# Varying an antibody Fv against a Spirosoma ACT domain-containing protein

The target is an ACT domain-containing protein from Spirosoma: MNVNTNAIDWYQVSYAITGFDRPSFVRDIAEVIPQDDTCQLTQLCFEADGVRASGWLTVRVQQKQGFITIDNRLRAVRGIVSVKADQSQFANS

The starting Fv, numbered sequentially along each chain: VH: EVQLVESGGGLVQPGRSLRLSCTASGFTFSKNLMDWVRQAPGKGLEWVAEIETKKHGGHTEYAESVKGRFTISRDDSKSIVYLQMNSLRTEDTALYYCTRFNIDYRDGVLIMALDVWGKGTTVTVSS VL: DIQMTQSPSSVSASVGDRVTITCRASQSVVSEVNWYQQKPGKAPKLLIYKASNLHSGVPSRFSGSGSGTDFTLTISSLQPEDFASYFCQQSLLLPLTFGGGTKVEME

Structure prediction before any mutation:
């Protein structure tokens, strides 16, 4: 696979996430992102109060199949209540 | 109403070329991935090609059986996707469907599916 | 490539019957299987996406299940309009691949 280091034509998605706070909750979310040249974590912002956590995760993926990987991994993280993607980014408004 | 209408099919001899067209209406064509799927007489469905949006580089992918012979392209100003078929073989004989590959979230579930299909256009490659 | 093996190739059934169609992937596709219905002389139409989710307008007698390599489409009470061919399809990897189809026909 040829690596596009600029990621200019990559897909981008932002996930709004809510869940139950626990030790390592935010770390487990960040570890959903494959550690390779096909995915980039560009934003991770969470607020937590010891009971609830909510925040945003923004990623870029080289191929649309990367969304499948990230979506499936996110939904497997223990404590997540809701994952909502920004649909405008799939339609490329 | 969302609609895909294919044209350009016909009877041709092996080794010749055809260009299929698919005109889209009822949705924002330039924001959608488009695919071709074919169905040989009495057989199942075979994916042929896909083209991404121009915003994401207009990347194309092909089934191994057609790679090097077929070219998918799009004209966003006319809402048309094309399939240029060169060096046709008898095994390319099929009904060719234009389809939309939908990427979306519905009820919190990620959709990746061919959600709109045309009626197809028939290609017959025969001596 | 991921091969999708569908069974049975055909089934004879009567209105009111429960019909079950299975699809096996050559490697795990997680839940990335779609199901399509194709009536004679018509284009396929999407029934189920991501293994178990009904597409808009699909009757609730249709259901899907499975994950990994084994997937099932079930019609709980067959209706006259359900006599058609059914195809599974994986969307995990390109090339997109379809099962060989199951023809549901009147007994």
């Amino acid at each position: 696979m040829n690596v596009n280091t600029n990621a200019i034509d990559w897909y981008q998605v932002s996930y709004a996430i809510t869940g139950f706070d626990r030790p390592s909750f935010v770390r487990d979310i960040a570890e959903v992102i494959p550690q390779d040249d096909t995915c980039q974590l560009t934003q991770l912002c969470f607020e937590a109060d010891g009971v609830r956590a909510s925040g945003w995760l923004t990623v870029r993926v080289q191929q649309k199949q990367g969304f499948i990987t990230i979506d499936n991994r996110l939904r497997a993280v223990r404590g997540i209540v809701s994952v909502k993607a920004d649909q405008s980014q799939f339609a490329n408004s | 109403e969302v609609q895909l209408v294919e044209s350009g099919g016909g009877l041709v001899q092996p080794g010749r070329s055809l260009r299929l067209s698919c005109t889209a209406s009822g949705f924002t064509f330039s924001k959608n991935l488009m695919d071709w799927v074919r169905q040989a007489p009495g057989k199942g469905l075979e994916w042929v090609a896909e083209i991404e949006t121009k915003k994401h580089g207009g990347h194309t992918e092909y089934a191994e059986s057609v790679k090097g012979r077929f070219t998918i392209s799009r004209d966003d100003s006319k809402s048309i996707v094309y399939l240029q078929m060169n060096s046709l073989r008898t095994e390319d004989t099929a009904l060719y469907y234009c389809t939309r590959f939908n990427i979306d979230y519905r009820d919190g579930v990620l959709i990746m599916a061919l959600d709109v299909w045309g009626k197809g256009t028939t290609v017959t490659v025969s001596s | 490539d991921i091969q999708m093996t569908q069974s049975p190739s055909s089934v004879s059934a009567s209105v009111g019957d429960r019909v079950t169609i299975t699809c096996r992937a050559s490697q795990s596709v997680v839940s990335e299987v779609n199901w399509y219905q194709q009536k004679p002389g018509k284009a396929p139409k999407l029934l189920i996406y991501k293994a178990s989710n009904l597409h808009s307008g699909v009757p609730s007698r249709f259901s899907g299940s499975g994950s990994g390599t084994d997937f099932t489409l079930t019609i709980s009470s067959l209706q006259p309009e359900d006599f058609a061919s059914y195809f599974c399809q994986q969307s995990l990897l390109l090339p997109l691949t379809f099962g060989g189809g199951t023809k549901v026909e009147m007994e």

All structures and binding effects here are computed predictions, not measurements.

## Step 1: light E32→L

Light E32, in CDR-L1, lies against target I68 and hydrogen-bonds to target N72. Incorporating E32→L is predicted to reduce affinity sharply, so the starting design remains the current lead. The variant has no reliable pose to inspect. Leucine could suit the isoleucine but cannot hydrogen-bond to the asparagine, which suggests that this spot needs a polar partner.

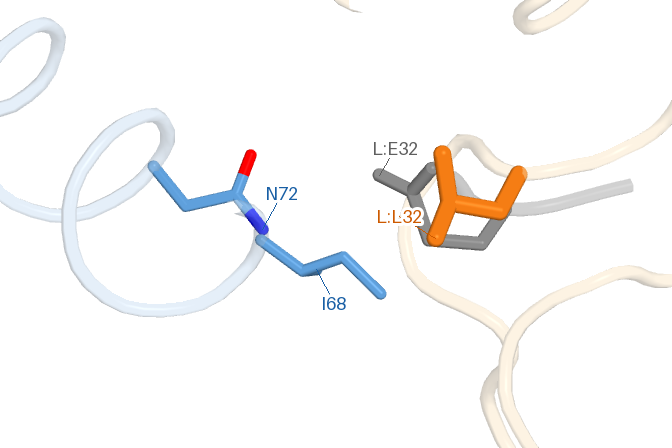
Light E32→L beside target I68 and N72, with the old side chain gray, the new one orange and target residues blue. Dashes in these pictures mark polar contacts in a single prediction; a bond that most other predictions lack is treated as absent in the text.

## Step 2: heavy L33→I and E50→R

Both residues meet target K64, heavy L33 by packing and heavy E50 through a salt bridge. The modelled variant looks like neither a better nor a worse binder than the current lead, and is set aside.

Heavy I33 only grazes target Y11 and K64, and heavy R50 just reaches target Q65. Several CDR-H3 contacts also go, but heavy H56 picks up target W10, and heavy Y105 gains target V13 and Y15. These gains may offset the lost salt bridge.

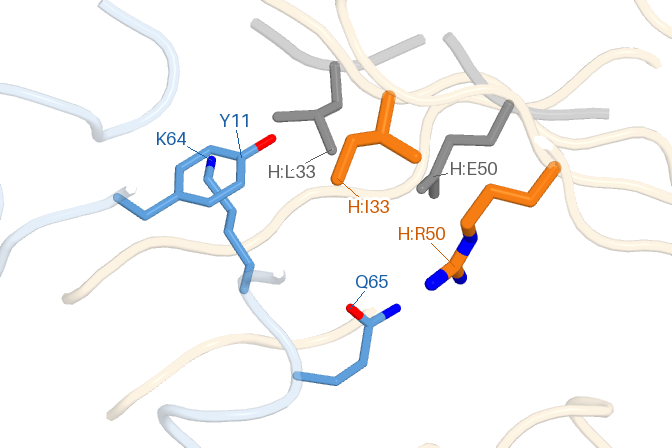
Heavy L33→I and E50→R with target Y11, K64 and Q65.

## Step 3: heavy H56→Y and F101→N

Heavy H56 rests on target Y11, and heavy F101 on target K64. If these mutations go ahead, the current lead is expected to be much the better binder. No dependable pose emerges. Asparagine may leave the lysine's aliphatic stem uncovered, or tyrosine may crowd its neighbours, but the two effects cannot be separated.

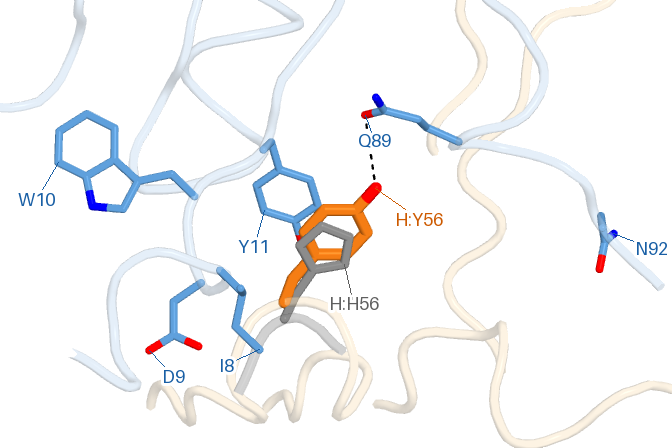
Heavy H56→Y near target D9, W10 and Y11.

## Step 4: heavy M112→A

Heavy M112, in CDR-H3, spreads across K64, F67 and I68 on a target helix. With M112→A on the binder, computed affinity increases, and this variant becomes the current lead.

Alanine touches only target I68, and the pose shifts. Heavy F101 gains target I68, heavy K55 reaches target D9, and heavy I103 trades target K64 for Y11. The likely reading is that methionine's bulk holds the Fv in a less favorable position, and trimming it lets other residues settle in.

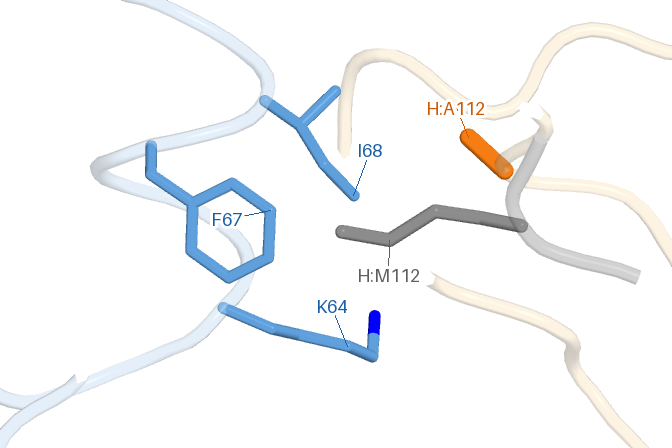
Heavy M112→A against target K64, F67 and I68.

## Step 5: heavy I103→L

Heavy I103 now sits against the rings of target Y11 and F67. Predicted binding after I103→L is, tentatively, unchanged, and isoleucine stays. Leucine keeps both partners and adds target K64 and I68, while heavy Y105 loses target V13. This hydrophobic patch seems content with either branching pattern.

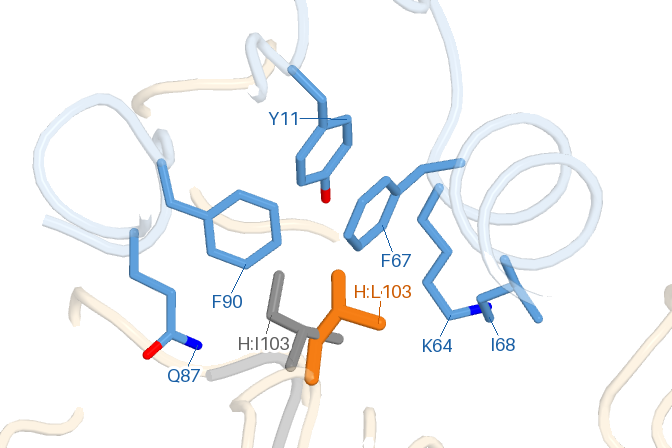
Heavy I103→L among target Y11, K64, F67 and I68.

## Step 6: heavy H56→N and light V30→I

In the current pose, heavy H56 hydrogen-bonds to the backbone of target D9 and lies against target D9, W10, Y11 and F90. Light V30 touches target N72. Incorporating both mutations is not expected to alter affinity appreciably, and neither is kept.

Heavy N56 retains the backbone bond and target Y11, while light I30 still meets target N72. Keeping that hydrogen bond may make the smaller packing surface tolerable.

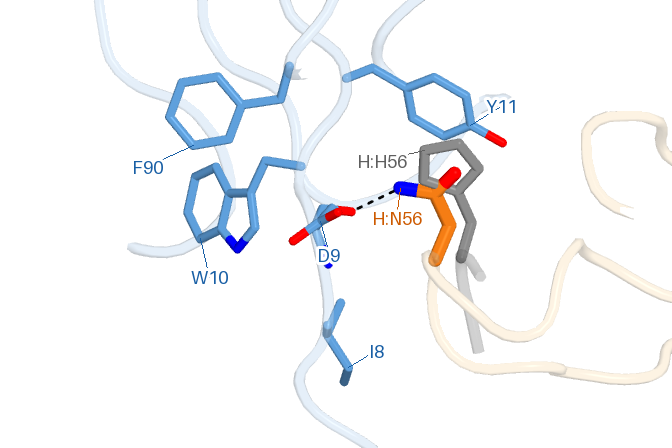
Heavy H56→N with target D9, W10, Y11 and F90.

## Step 7: heavy L33→W

Heavy L33, in CDR-H1, leans on target K64. In the prediction, the L33→W variant looks like a worse binder than the current lead. Tryptophan touches both K64 and Y11 of the target, but heavy E52 loses its packing against that tyrosine. The indole probably takes up room its neighbour needs.

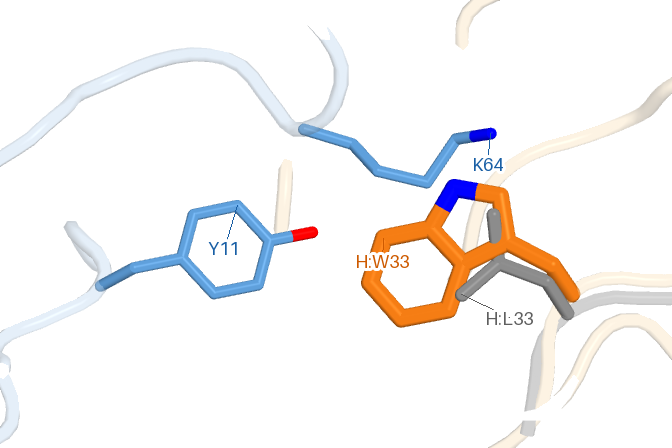
Heavy L33→W beside target Y11 and K64.

## Step 8: heavy E52→D and light L94→D

Heavy E52 both hydrogen-bonds to and lies against target Y11, while light L94 contacts target Q65. If the pair goes ahead, the current lead is predicted to be matched as a binder, so it stays in place.

Heavy D52 preserves both interactions with the tyrosine. Light D94 keeps target Q65 and adds a salt bridge to target K64. Packing lost by heavy H56, I103 and Y105 may cancel any benefit from the new charge pair.

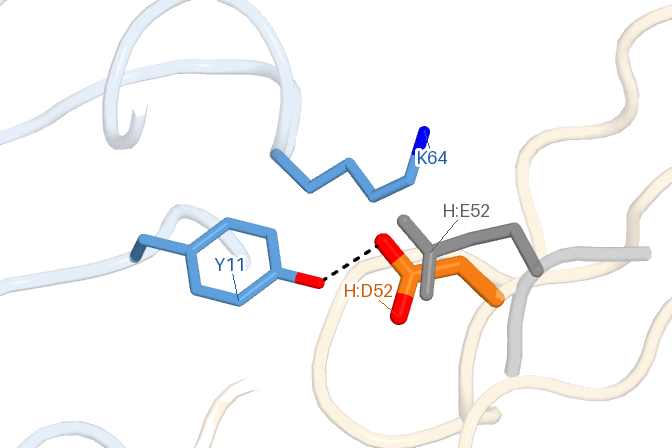
Heavy E52→D with target Y11 and K64.

## Step 9: heavy E52→N and K55→R

Heavy E52 holds target Y11, and nearby heavy K55 forms a salt bridge with target D9 and touches target F90. With both mutations on the binder, computed affinity falls far below that of the current lead.

The variant cannot be placed with confidence. Since aspartate is tolerated at heavy 52, losing the carboxylate is a plausible cause, though the bulkier arginine could also be responsible.

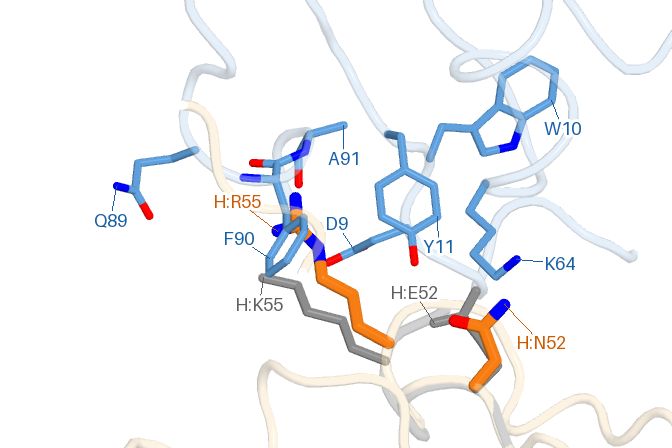
Heavy K55→R and E52→N laid onto the current lead's pose, near target D9, Y11 and F90.

## Step 10: heavy K55→S and D104→N

Heavy K55 pairs with target D9, whereas heavy D104 only brushes target Q87. Modelled binding after these mutations appears unchanged, and they are not carried forward. Heavy S55 makes a main-chain hydrogen bond with the backbone of target D9, perhaps standing in for the salt bridge. Heavy N104 finds no lasting partner.

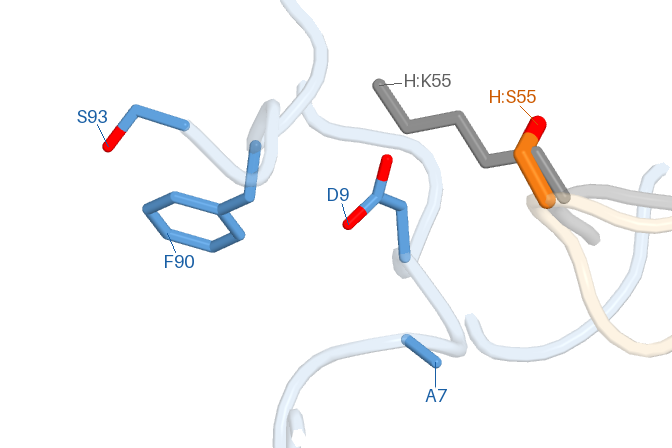
Heavy K55→S near target A7, D9 and F90.

## Step 11: heavy H56→N

Here the mutation comes alone, replacing the histidine that bonds to the backbone of target D9 and covers target W10, Y11 and F90. Incorporating H56→N is predicted to reduce affinity, so histidine stays.

Asparagine touches target Y11 and F90 but lacks the backbone bond it keeps in step 6, and heavy Y105 loses target V13. The missing bond may account for the different outcomes, although the contacts do not show how light V30→I would help preserve it.

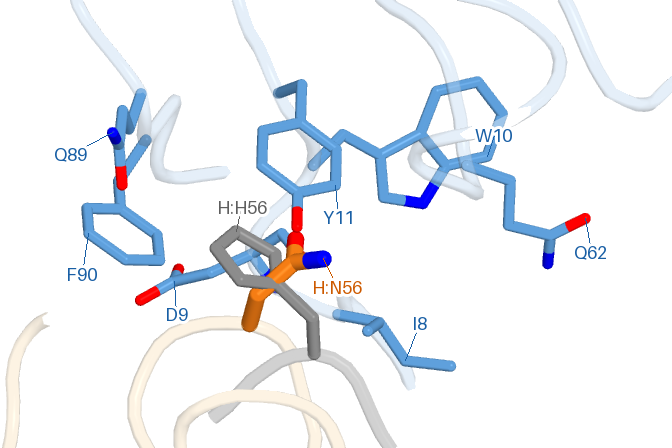
Heavy H56→N among target D9, W10, Y11 and F90.

## Step 12: heavy L33→W and light S91→F

Heavy L33 contacts target K64, and light S91 is just within reach of target I68. The modelled variant looks like a far worse binder than the current lead, and gives no trustworthy pose. The drop exceeds that for tryptophan alone in step 7, suggesting that a second large ring adds crowding against the helix.

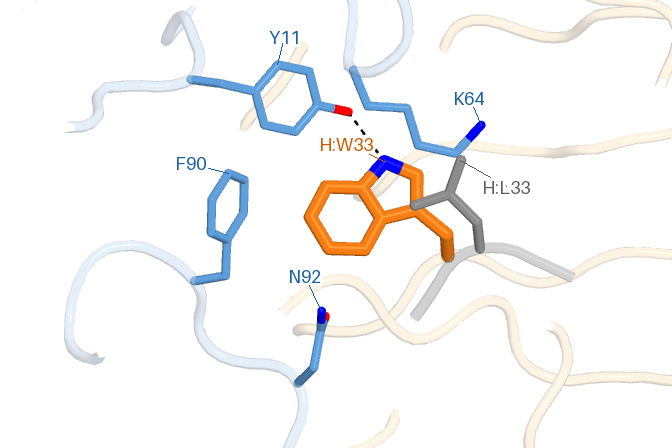
Heavy L33→W with target Y11, K64, F90 and N92.

## Step 13: heavy D104→S

Heavy D104 sits at the edge of the interface, skimming target Q87. If D104→S goes ahead, the current lead is expected to be outperformed, and the variant takes its place.

Serine itself only grazes target F90 and A91. Next door, heavy I103 leaves target Y11 for K64 and I68, while heavy Y105 loses target V13 and heavy G108 loses its backbone bond to target R75. A small residue may let CDR-H3 sit better on the helix, but these mixed changes do not clearly explain the gain.

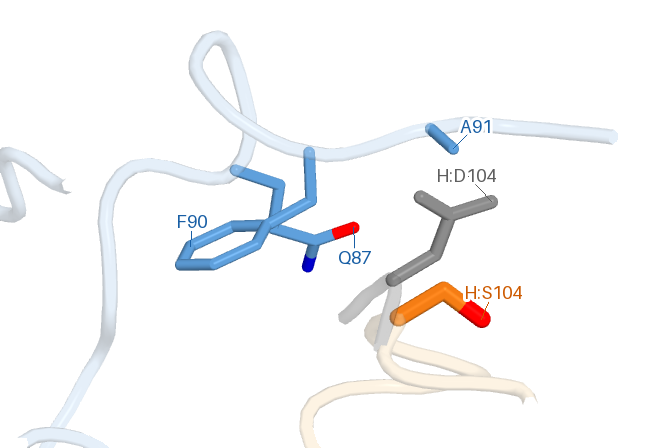
Heavy D104→S near target Q87, F90 and A91.

## Step 14: heavy G57→W

Heavy G57, in CDR-H2, makes only glancing contact with target I8. With G57→W on the binder, computed affinity matches the current lead, and glycine stays. Tryptophan lies against target I8 and Q62, and heavy E52, H56 and S104 gain contacts too. Why this brings no benefit is unclear, though both of the indole's partners are in loops that may be too mobile to reward it.

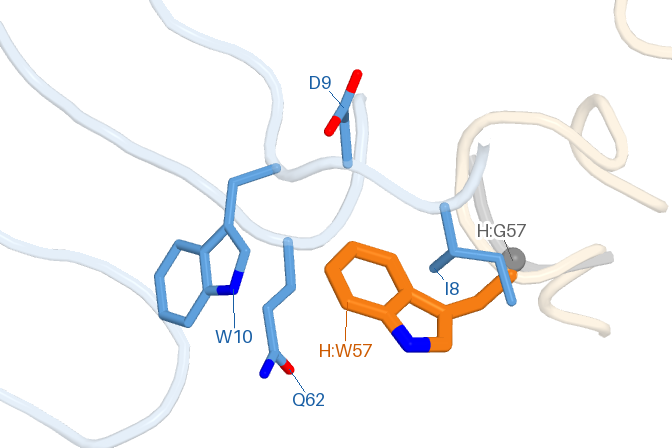
Heavy G57→W beside target I8, D9, W10 and Q62.

## Step 15: heavy N32→F and G108→N

Heavy N32 has no stable contact with the target, and heavy G108 lightly touches target R75 and Q87. Predicted binding after the pair is, tentatively, improved, and both join the current lead.

Heavy N108 restores the backbone bond to target R75 and hydrogen-bonds to the main chain of target V83 and A85. Heavy Y105 also gains a bond to target Y15, while heavy F32 has no steady partner. An amide, as both donor and acceptor, suits the backbone of a strand, but neither mutation is tested alone, so the credit belongs to the pair.

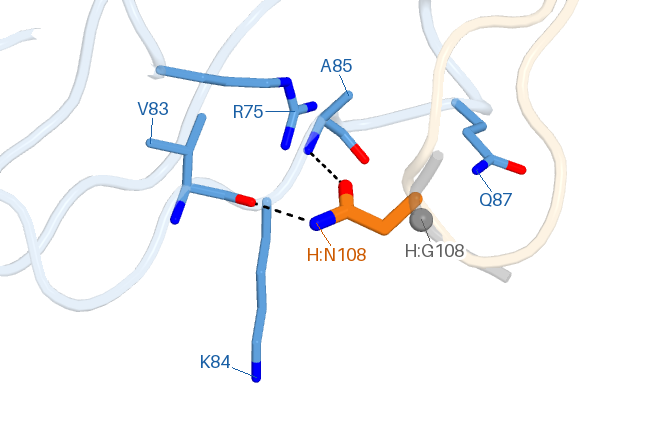
Heavy G108→N with target R75, V83, K84 and A85.

## What this target wants

The best design carries heavy N32→F, D104→S, G108→N and M112→A. It is predicted to bind far better than the start, with a confidently modelled interface.

Its sequence: VH: EVQLVESGGGLVQPGRSLRLSCTASGFTFSKFLMDWVRQAPGKGLEWVAEIETKKHGGHTEYAESVKGRFTISRDDSKSIVYLQMNSLRTEDTALYYCTRFNISYRDNVLIAALDVWGKGTTVTVSS VL: DIQMTQSPSSVSASVGDRVTITCRASQSVVSEVNWYQQKPGKAPKLLIYKASNLHSGVPSRFSGSGSGTDFTLTISSLQPEDFASYFCQQSLLLPLTFGGGTKVEME

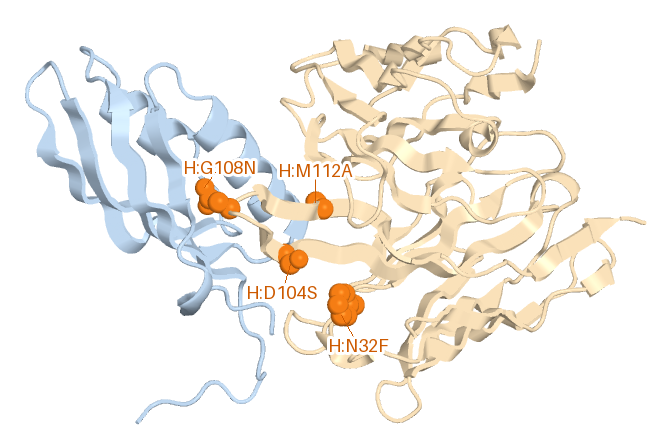
The final complex, with the target pale blue, the Fv pale orange and side chains that differ from the start as orange spheres.

The predictions favor hydrophobic cover over target K64, F67 and I68, supplied by heavy L33, F101, I103 and L110, with a small residue at heavy 112. Polar groups surround that patch. Light E32 bonds to target N72, light K50 and heavy Y105 engage target D71, and heavy E50 pairs with target K64, although step 2 suggests that this bridge can be compensated.

Around target D9 to Y11, the models prefer a carboxylate at heavy 52 and histidine at heavy 56. In CDR-H3 they favor serine at heavy 104 and, at least alongside heavy F32, an asparagine at heavy 108 that reaches the target strand.

They argue against leucine at light 32 and against large aromatics at heavy 33 and probably light 91. The heavy pairs H56→Y with F101→N, and E52→N with K55→R, are also best avoided. Extra contacts alone, as with heavy L103 or W57, need not raise predicted affinity, whereas smaller side chains at heavy 104 and 112 do.